Side-chain replacements in a minibinder against an Ead/Ea22-like protein

The target is an Ead/Ea22-like family protein from Sinorhizobium sojae.

Target sequence: MVTLEEKDAEIERLTQAVALARSTAREELFPEMSSRIKAEREQARRAALLEALTEAEMIGNRYLDSEPDRGHGALDVAHALIAKLEADQC

Starting binder: SKENTLRLFRNALEQLARDPGVSPEDVAEARRAYEEYEAGPQTEEAGERLVALIARIGKSPRMEIRVRAIRLAIRS

Modelled complex:
């Protein structure tokens, strides 16, 4: 079910996407701004991956004793996310 | 985010309590340090000190993985 708050967030996101497209076209003439937008997008991606890592570790902690296959599976996901994030650093 | 970093620290403390060879006194020390970190300014320097303490106490392979995760969060 889509709430009014979700519709408002979608409208705002679309509005910002249009503004970003205009800025990107101008920023091909201004490399410093294009680099800043790229850096902001990469930082958002890293933040999302860090949140996913945290959730995988919480799931692992929750189930290691009671459902070991589920717990280990979640920690394997956490380990893969760590490796990915470390590789992305340099 | 700082809240995500706090969650990672709490996850690590749960693992520390489960690690064989880690004394209850060492776990209590790490928990007190975490409470001070949580209540304070949560600077990168304070986070690095806390994770170093946890890493010194807990040396199991799973703890090493959690320390790596925390350092990623602190330095992001």
């Amino acid at each position: 079910m889509v709430t009014l708050e979700e519709k408002d967030a979608e409208i705002e996101r679309l509005t910002q996407a249009v503004a970003l497209a205009r800025s990107t076209a101008r920023e091909e003439l201004f490399p410093e701004m294009s680099s800043r937008i790229k850096a902001e997008r990469e930082q958002a991606r890293r933040a999302a991956l860090l949140e996913a890592l945290t959730e995988a570790e919480m799931i692992g902690n929750r189930y290691l004793d009671s459902e070991p296959d589920r717990g280990h599976g979640a920690l394997d996901v956490a380990h893969a996310l760590i490796a990915k994030l470390e590789a992305d650093q340099c | 985010s700082k809240e995500n970093t706090l969650r990672l620290f709490r996850n690590a403390l749960e693992q520390l309590a489960r690690d064989p060879g880690v004394s209850p006194e060492d776990v209590a020390e790490a928990r007190r340090a975490y409470e001070e970190y949580e209540a304070g300014p949560q600077t990168e320097e304070a986070g690095e000190r806390l994770v170093a303490l946890i890493a010194r106490i807990g040396k199991s392979p799973r703890m090493e993985i959690r320390v790596r995760a925390i350092r990623l969060a602190i330095r992001s």

All structures and binding effects described here came from computation, not from measurement.

In round 1, making Asn4→Gln and Asn11→Arg in the binder's first helix lowered predicted binding. Asn4 had hydrogen-bonded to the target's Thr54 and Leu50 backbone, whereas the longer Gln bonded to Glu51 and the Ala47 backbone. Asn11 had rested against target Glu57 and Met58, but Arg only grazed the surface. The binder shifted, and its Arg7 and Leu8 left Thr54. The starting binder remained the best design so far.

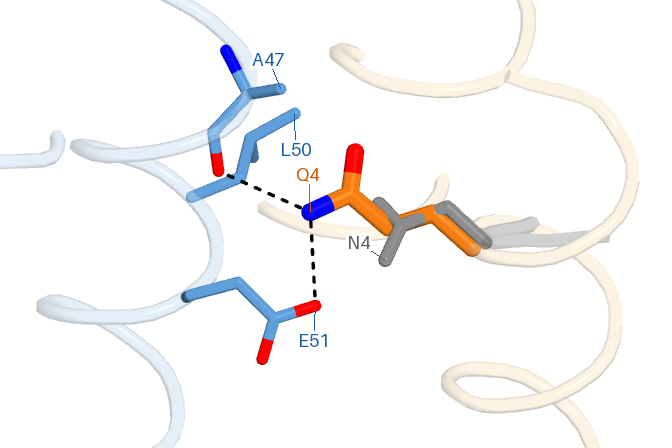
Asn4→Gln near target Ala47, Leu50 and Glu51, with the old binder overlaid on the new pose (old side chain gray, new orange, target residues blue). Throughout, dashed lines are the polar contacts of just the one model drawn; the text goes by what most predictions agree on, which may be fewer bonds.

Round 2 tried Arg18→Tyr and Leu72→Ile, which probably impaired binding according to the prediction. In the binder's fourth helix, Ile72 kept leucine's contacts with target Ile82, Leu85 and Glu86. In the first helix, uncharged Tyr18 could not replace arginine's salt bridge to target Asp65, and the binder's Arg66 also lost its bridge to target Glu57. Weaker charge pairing may explain the decline, and the pair was dropped.

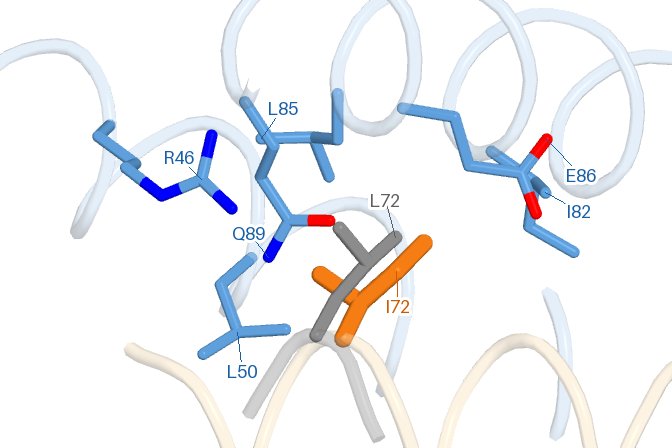
Leu72→Ile beside target Ile82, Leu85 and Glu86.

Arg18→Ile and Arg68→His, in round 3, were expected to weaken binding greatly and were not kept. Arg68, in the fourth helix, had lain against target Ile82 while forming a salt bridge with Glu86. The variant could not be placed reliably on the target, perhaps because neither nonpolar Ile nor the shorter, mostly neutral His could stand in for arginine.

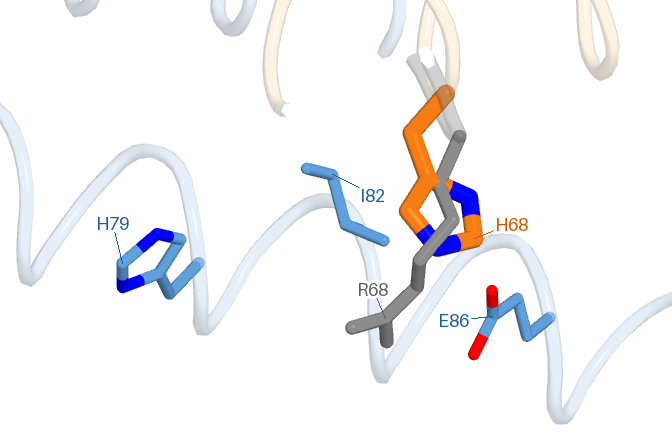
Arg68→His with target His79, Ile82 and Glu86.

Round 4 assessed Asn11→Arg with Ile65→Arg, and the variant was predicted to bind far less strongly than the best design so far. In the fourth helix, Arg65 kept isoleucine's contacts with target His79 and Ile82, reached Leu75 and formed a salt bridge with Glu57. However, Arg11 again made only glancing contact, and the binder's Glu14 and Arg62 lost target Asn61 and Leu64, respectively. The new bridge did not save the pair, which was discarded.

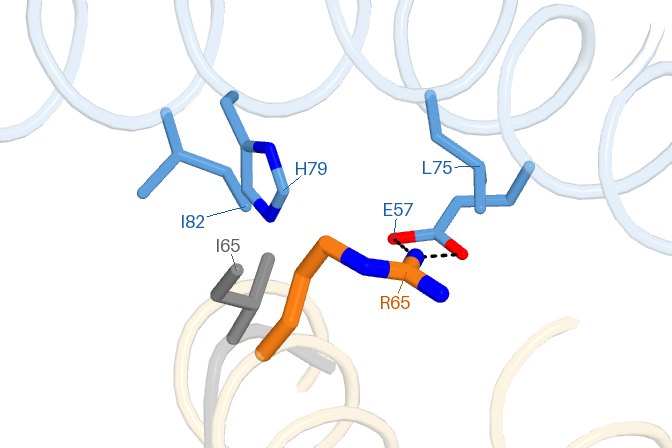
Ile65→Arg among target Glu57, Leu75, His79 and Ile82.

With Arg66→Ile and Ala69→Arg in round 5, modelled affinity appeared lower. Both positions lay in the fourth helix. Ile66 gave up arginine's bonds to target Glu57 and Asn61. Ala69 had nestled against target Leu53 and Ile82, while Arg left Ile82 and bonded to Thr54 and Glu57. The binder shifted and its first helix lost contacts with Thr54, possibly to accommodate the larger residue. Neither replacement was retained.

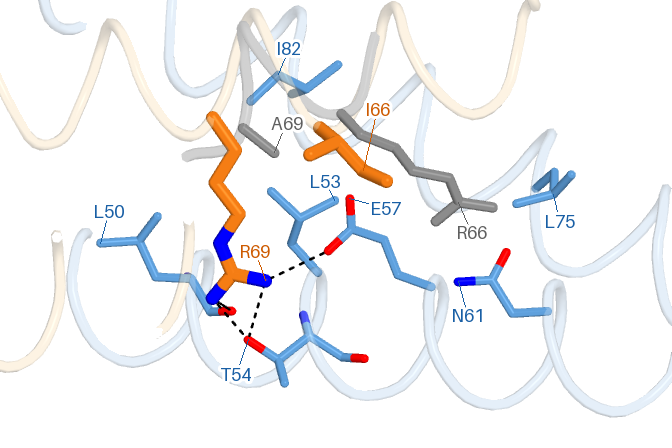
Arg66→Ile and Ala69→Arg near target Leu53, Thr54, Glu57 and Asn61.

Making Arg18→Glu and Ala73→Gly in round 6 sent predicted binding sharply down. Glu18 put a negative charge where arginine had paired with the target's acidic Asp65, and it found no lasting partner. Gly73 lost alanine's faint contact with target Leu50 and may have loosened the fourth helix, since glycine is a poor helix former. The binder adopted a different pose, and the variant was set aside.

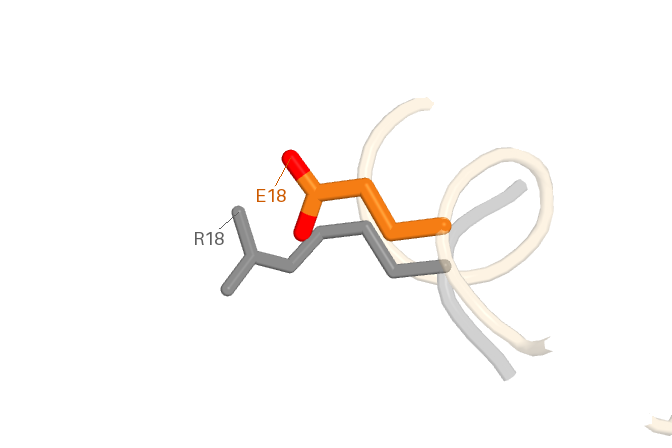
Arg18→Glu with the old binder overlaid on the new pose and no target residue near enough to draw.

Round 7 paired Arg68→Met with Leu72→Met, which in the model probably impaired binding severely. The original residues had both touched target Ile82 and Glu86. Methionine is hydrophobic enough for Ile82, but it cannot form a salt bridge and is more flexible than leucine. No dependable pose emerged to test either explanation, and the pair was dropped.

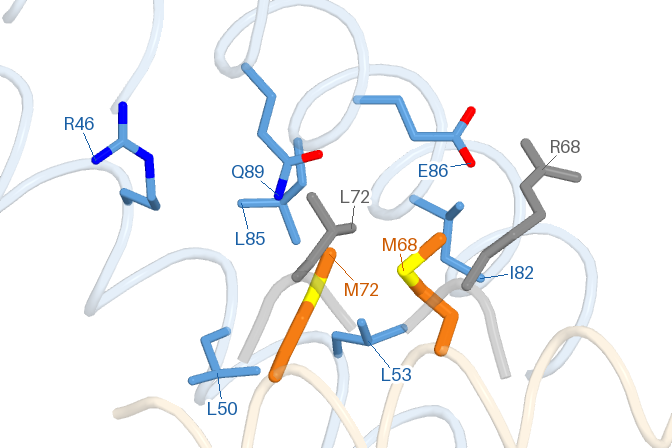
Arg68→Met and Leu72→Met near target Ile82, Leu85 and Glu86.

Arg18→Trp and Ala69→Trp, in round 8, were expected to weaken binding greatly. Trp18 lost the bridge to target Asp65. Trp69 touched target Leu53 and Thr54 but no longer Ile82, and the binder shifted, pulling its Asn4 and Arg7 off Thr54. The resemblance to round 5 suggested that position 69 had little room for bulk. The starting binder stayed in place.

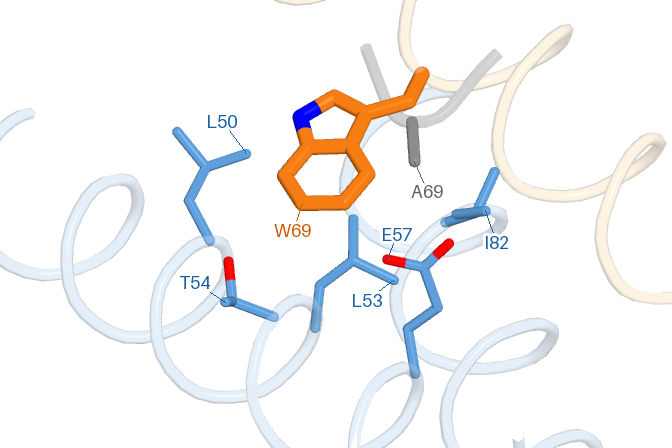
Ala69→Trp beside target Leu53, Thr54 and Ile82.

Round 9 examined Arg18→Ser with Arg68→Val, and computed binding was far weaker than for the best design so far. These short, neutral side chains could not recreate the salt bridges to target Asp65 and Glu86. As in round 3, the binder's placement became uncertain, and the variant was abandoned.

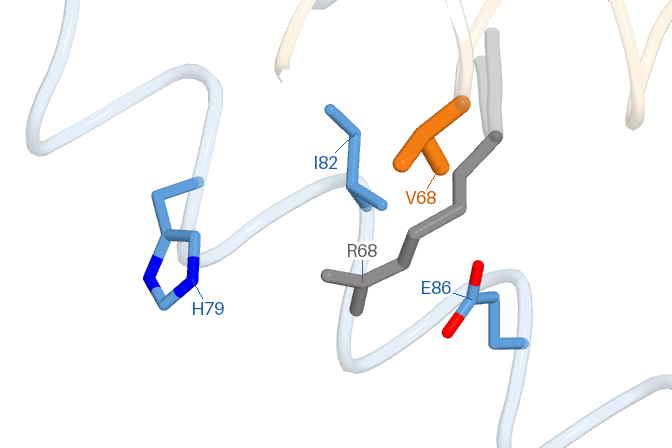
Arg68→Val with target His79, Ile82 and Glu86.

For Arg18→Ser and Leu72→Met in round 10, predicted affinity appeared much lower, so neither was kept. Again no reliable pose was found, although the binder's Arg68 was intact. Losing the bridge to target Asp65, altering the fit against Ile82 and Leu85, or both could have been responsible.

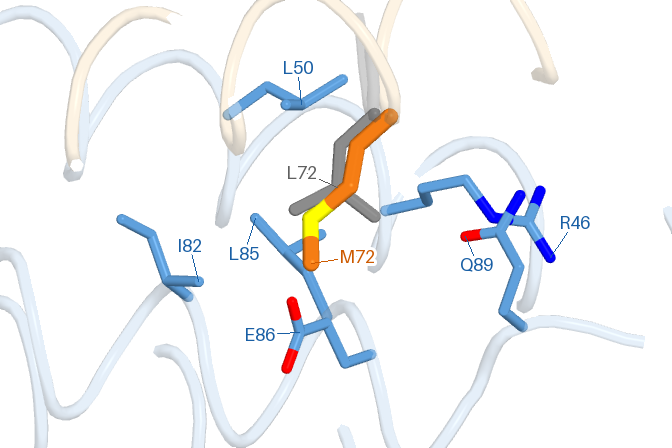
Leu72→Met beside target Ile82, Leu85 and Glu86.

When Leu8→Met and Ala69→Asp were made in round 11, predicted binding fell steeply. Leu8, in the first helix, had leaned on target Thr54. Asp69 brought a charge to a site facing the target's nonpolar Leu53 and Ile82, where shedding its water would be costly. That remained an inference, because the variant had no trustworthy pose. It was discarded.

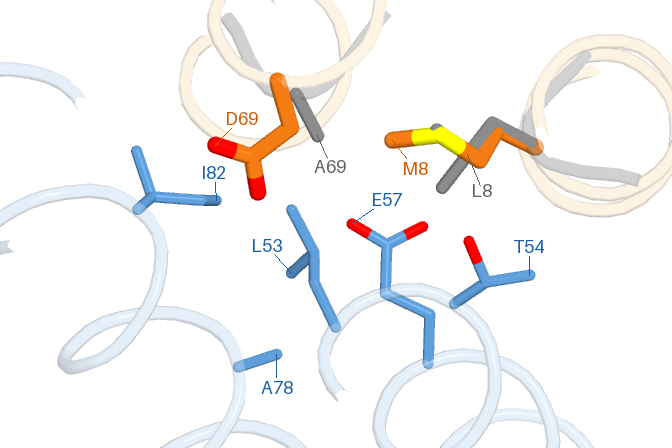
Leu8→Met and Ala69→Asp overlaid on the earlier design's pose, near target Leu53, Thr54 and Ile82.

Round 12 introduced Arg66→Leu and Leu72→Tyr, which probably impaired binding, judging by the model. Leu66 touched target Glu57 but could supply neither arginine's salt bridge nor its hydrogen bond to Asn61. Tyr72 kept target Ile82 and Leu85, trading Glu86 for Leu50 and Gln89. The binder's Glu14 and Arg62 also lost contacts. The ring's wider reach apparently did not offset these losses, and the pair was dropped.

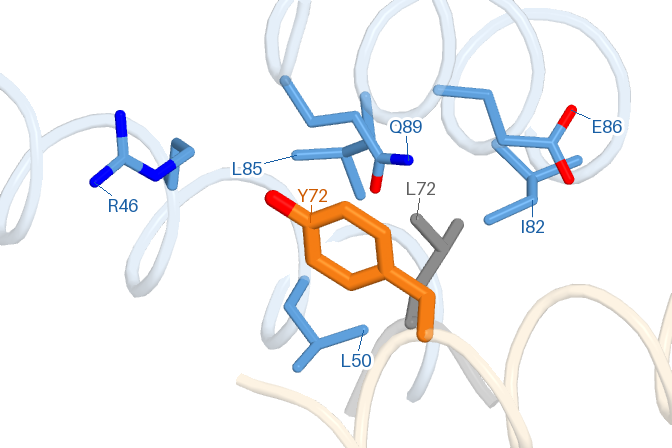
Leu72→Tyr among target Leu50, Ile82, Leu85 and Gln89.

Arg18→Ala and Arg62→Ile, in round 13, were expected to weaken binding greatly and were not retained. Ala18 removed the charge that had paired with target Asp65. Arg62, in the fourth helix, had rested on target Leu64, which the shorter Ile might not reach. Without a reliable pose, the contacts could not explain the result further.

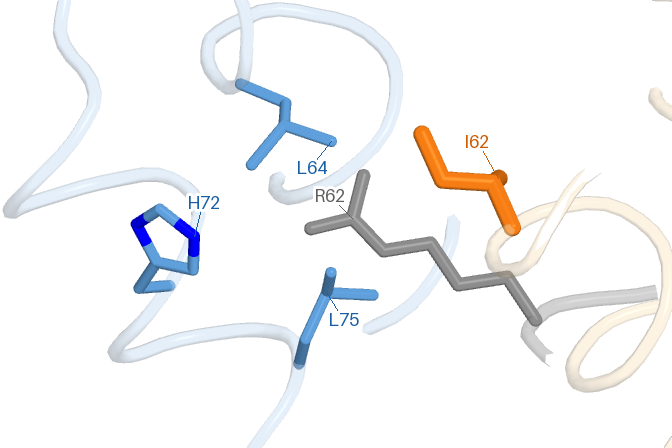
Arg62→Ile near target Leu64, His72 and Leu75.

Round 14 assessed Asn11→Ser with Arg62→Leu, and the variant was predicted to bind less strongly than the best design so far. Ser11 hydrogen-bonded to target Asn61 but lost asparagine's contacts with Glu57 and Met58. Leu62 only brushed target Leu64 and Leu75. Both smaller side chains seemed to leave the interface less well filled, and the starting binder was kept.

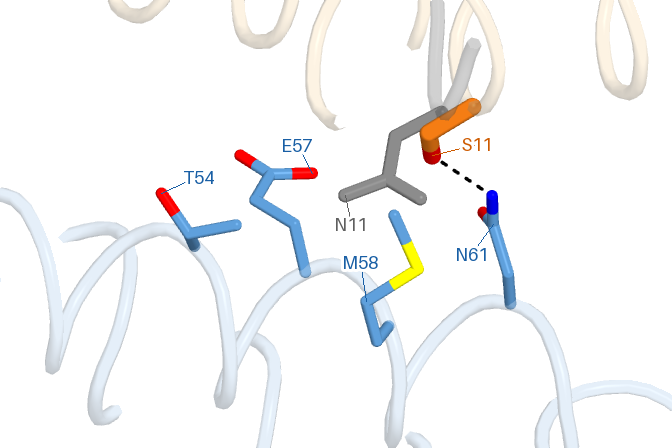
Asn11→Ser near target Glu57, Met58 and Asn61.

With Arg7→Lys and Arg75→Gln in round 15, modelled affinity appeared higher. Lys7, in the first helix, stayed against target Thr54 but lost the salt bridge to Glu55. Near the end of the fourth helix, Arg75 had lacked a stable partner, whereas Gln75 hydrogen-bonded to target Gln89, a natural pairing of amides. The binder's Gln15 also settled against target Asn61. The new contacts may have outweighed the lost bridge, and this became the best design so far.

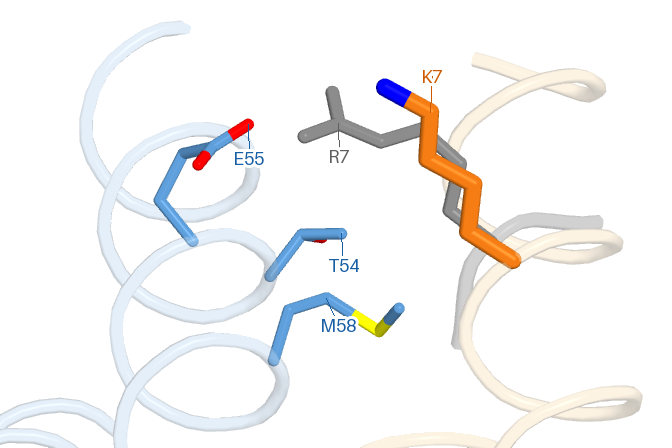
Arg7→Lys near target Thr54, Glu55 and Met58.

Making Ile65→Val and Leu72→Lys on that new design in round 16 lowered predicted binding sharply. Ile65 now only skimmed target Glu57, His79 and Ile82, and Val was shorter still. Lys72 brought a charge to the hydrophobic patch of target Ile82 and Leu85, plausibly a poor match despite nearby Glu86. The pose was too uncertain to confirm this, and both replacements were dropped.

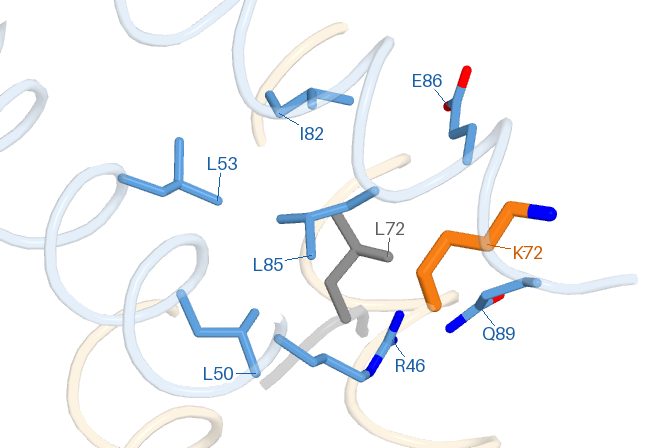
Leu72→Lys beside target Ile82, Leu85 and Glu86.

Round 17 combined Thr5→Ala and Ile65→Gln, which probably improved binding greatly according to the prediction. Position 5, in the first helix, had no lasting target contact before or after, though alanine favors helices. Gln65 lay against target His79 and Ile82 and hydrogen-bonded to Glu57 and the Leu75 backbone, which isoleucine's side chain could not do. The binder's Arg62 gained bonds to target His72 and Asp76, and its Arg68 bonded to His79. This network was the likelier cause, although Gln65 was never tried alone. Both replacements were carried forward.

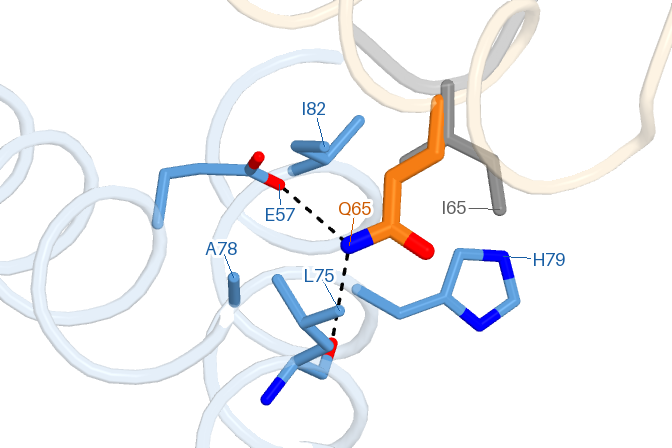
Ile65→Gln among target Glu57, Leu75, His79 and Ile82.

Leu8→Phe and Gln75→Tyr, in round 18, were expected to weaken binding greatly. Phe8 added target Leu53 to leucine's contacts with Thr54 and Glu57, and the binder's Arg66 bridged to Glu57. However, its Lys7, Asn11 and Gln15 lost contacts, as though the ring had pushed the first helix away. Tyr75 also lost the hydrogen bond to target Gln89. The round 17 design was kept.

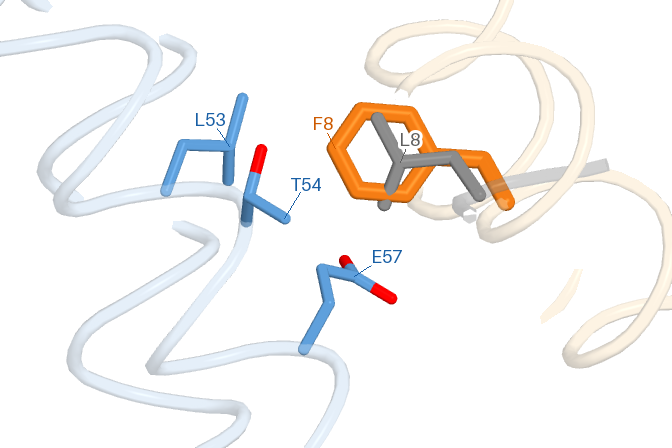
Leu8→Phe beside target Leu53, Thr54 and Glu57.

Round 19 assessed Lys7→Arg with Ala33→Val, and the variant was predicted to bind about as strongly as the best design so far. Arg7 stayed on target Thr54 and restored the bridge to Glu55, while position 33, in the second helix, remained out of contact. The bridge therefore seemed to add little, hinting that Gln75 had mattered more in round 15. Neither replacement was adopted.

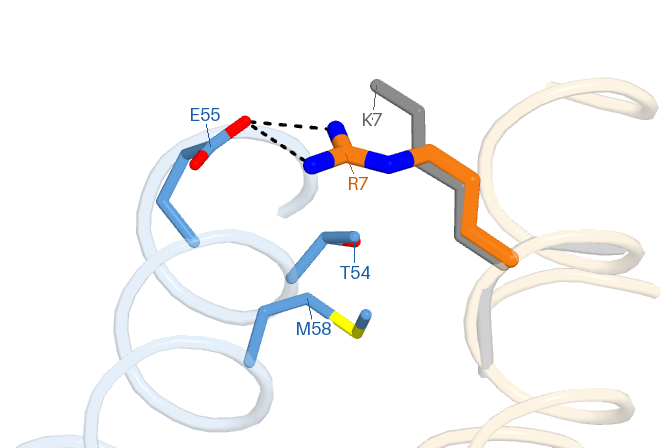
Lys7→Arg near target Thr54, Glu55 and Met58.

The best design overall came from round 17. It carried Thr5→Ala, Arg7→Lys, Ile65→Gln and Arg75→Gln, had a confidently modelled interface, and was predicted to bind far better than the starting binder.

Final binder: SKENALKLFRNALEQLARDPGVSPEDVAEARRAYEEYEAGPQTEEAGERLVALIARIGKSPRMEQRVRAIRLAIQS

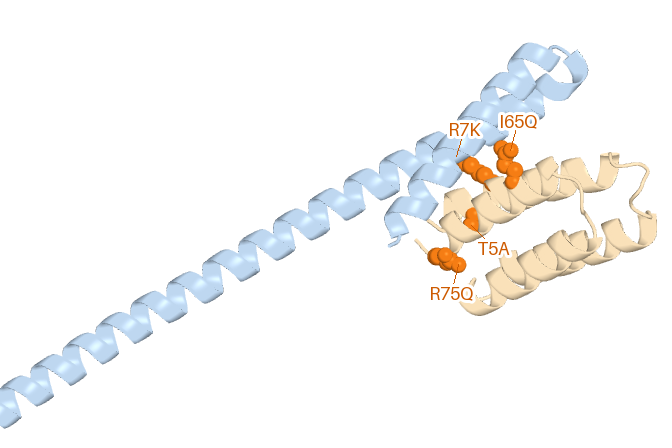
The final complex, with the target pale blue, the binder pale orange and side chains that differ from the start as orange spheres.

Because replacements always came in pairs, preferences at single positions remained inferences. The predictions favored a binder that met the target's helices with its first and fourth helices, placing small Ala69 against target Leu53 and Ile82, and hydrophobic Leu72 against Ile82 and Leu85. Around these, they favored glutamine at binder position 65 for target Glu57 and the Leu75 backbone, and at 75 for target Gln89. Arginines suited binder positions 18, 62, 66 and 68, reaching target Asp65, Asp76, Asn61 and Glu86, respectively. Along target Thr54 to Asn61, the binder's Asn4, Leu8 and Asn11 were best left alone, while position 7 accepted Lys or Arg. The predictions disfavored bulk or charge at position 69, replacing Leu72, and removing any of those four arginines, especially Arg18 and Arg68.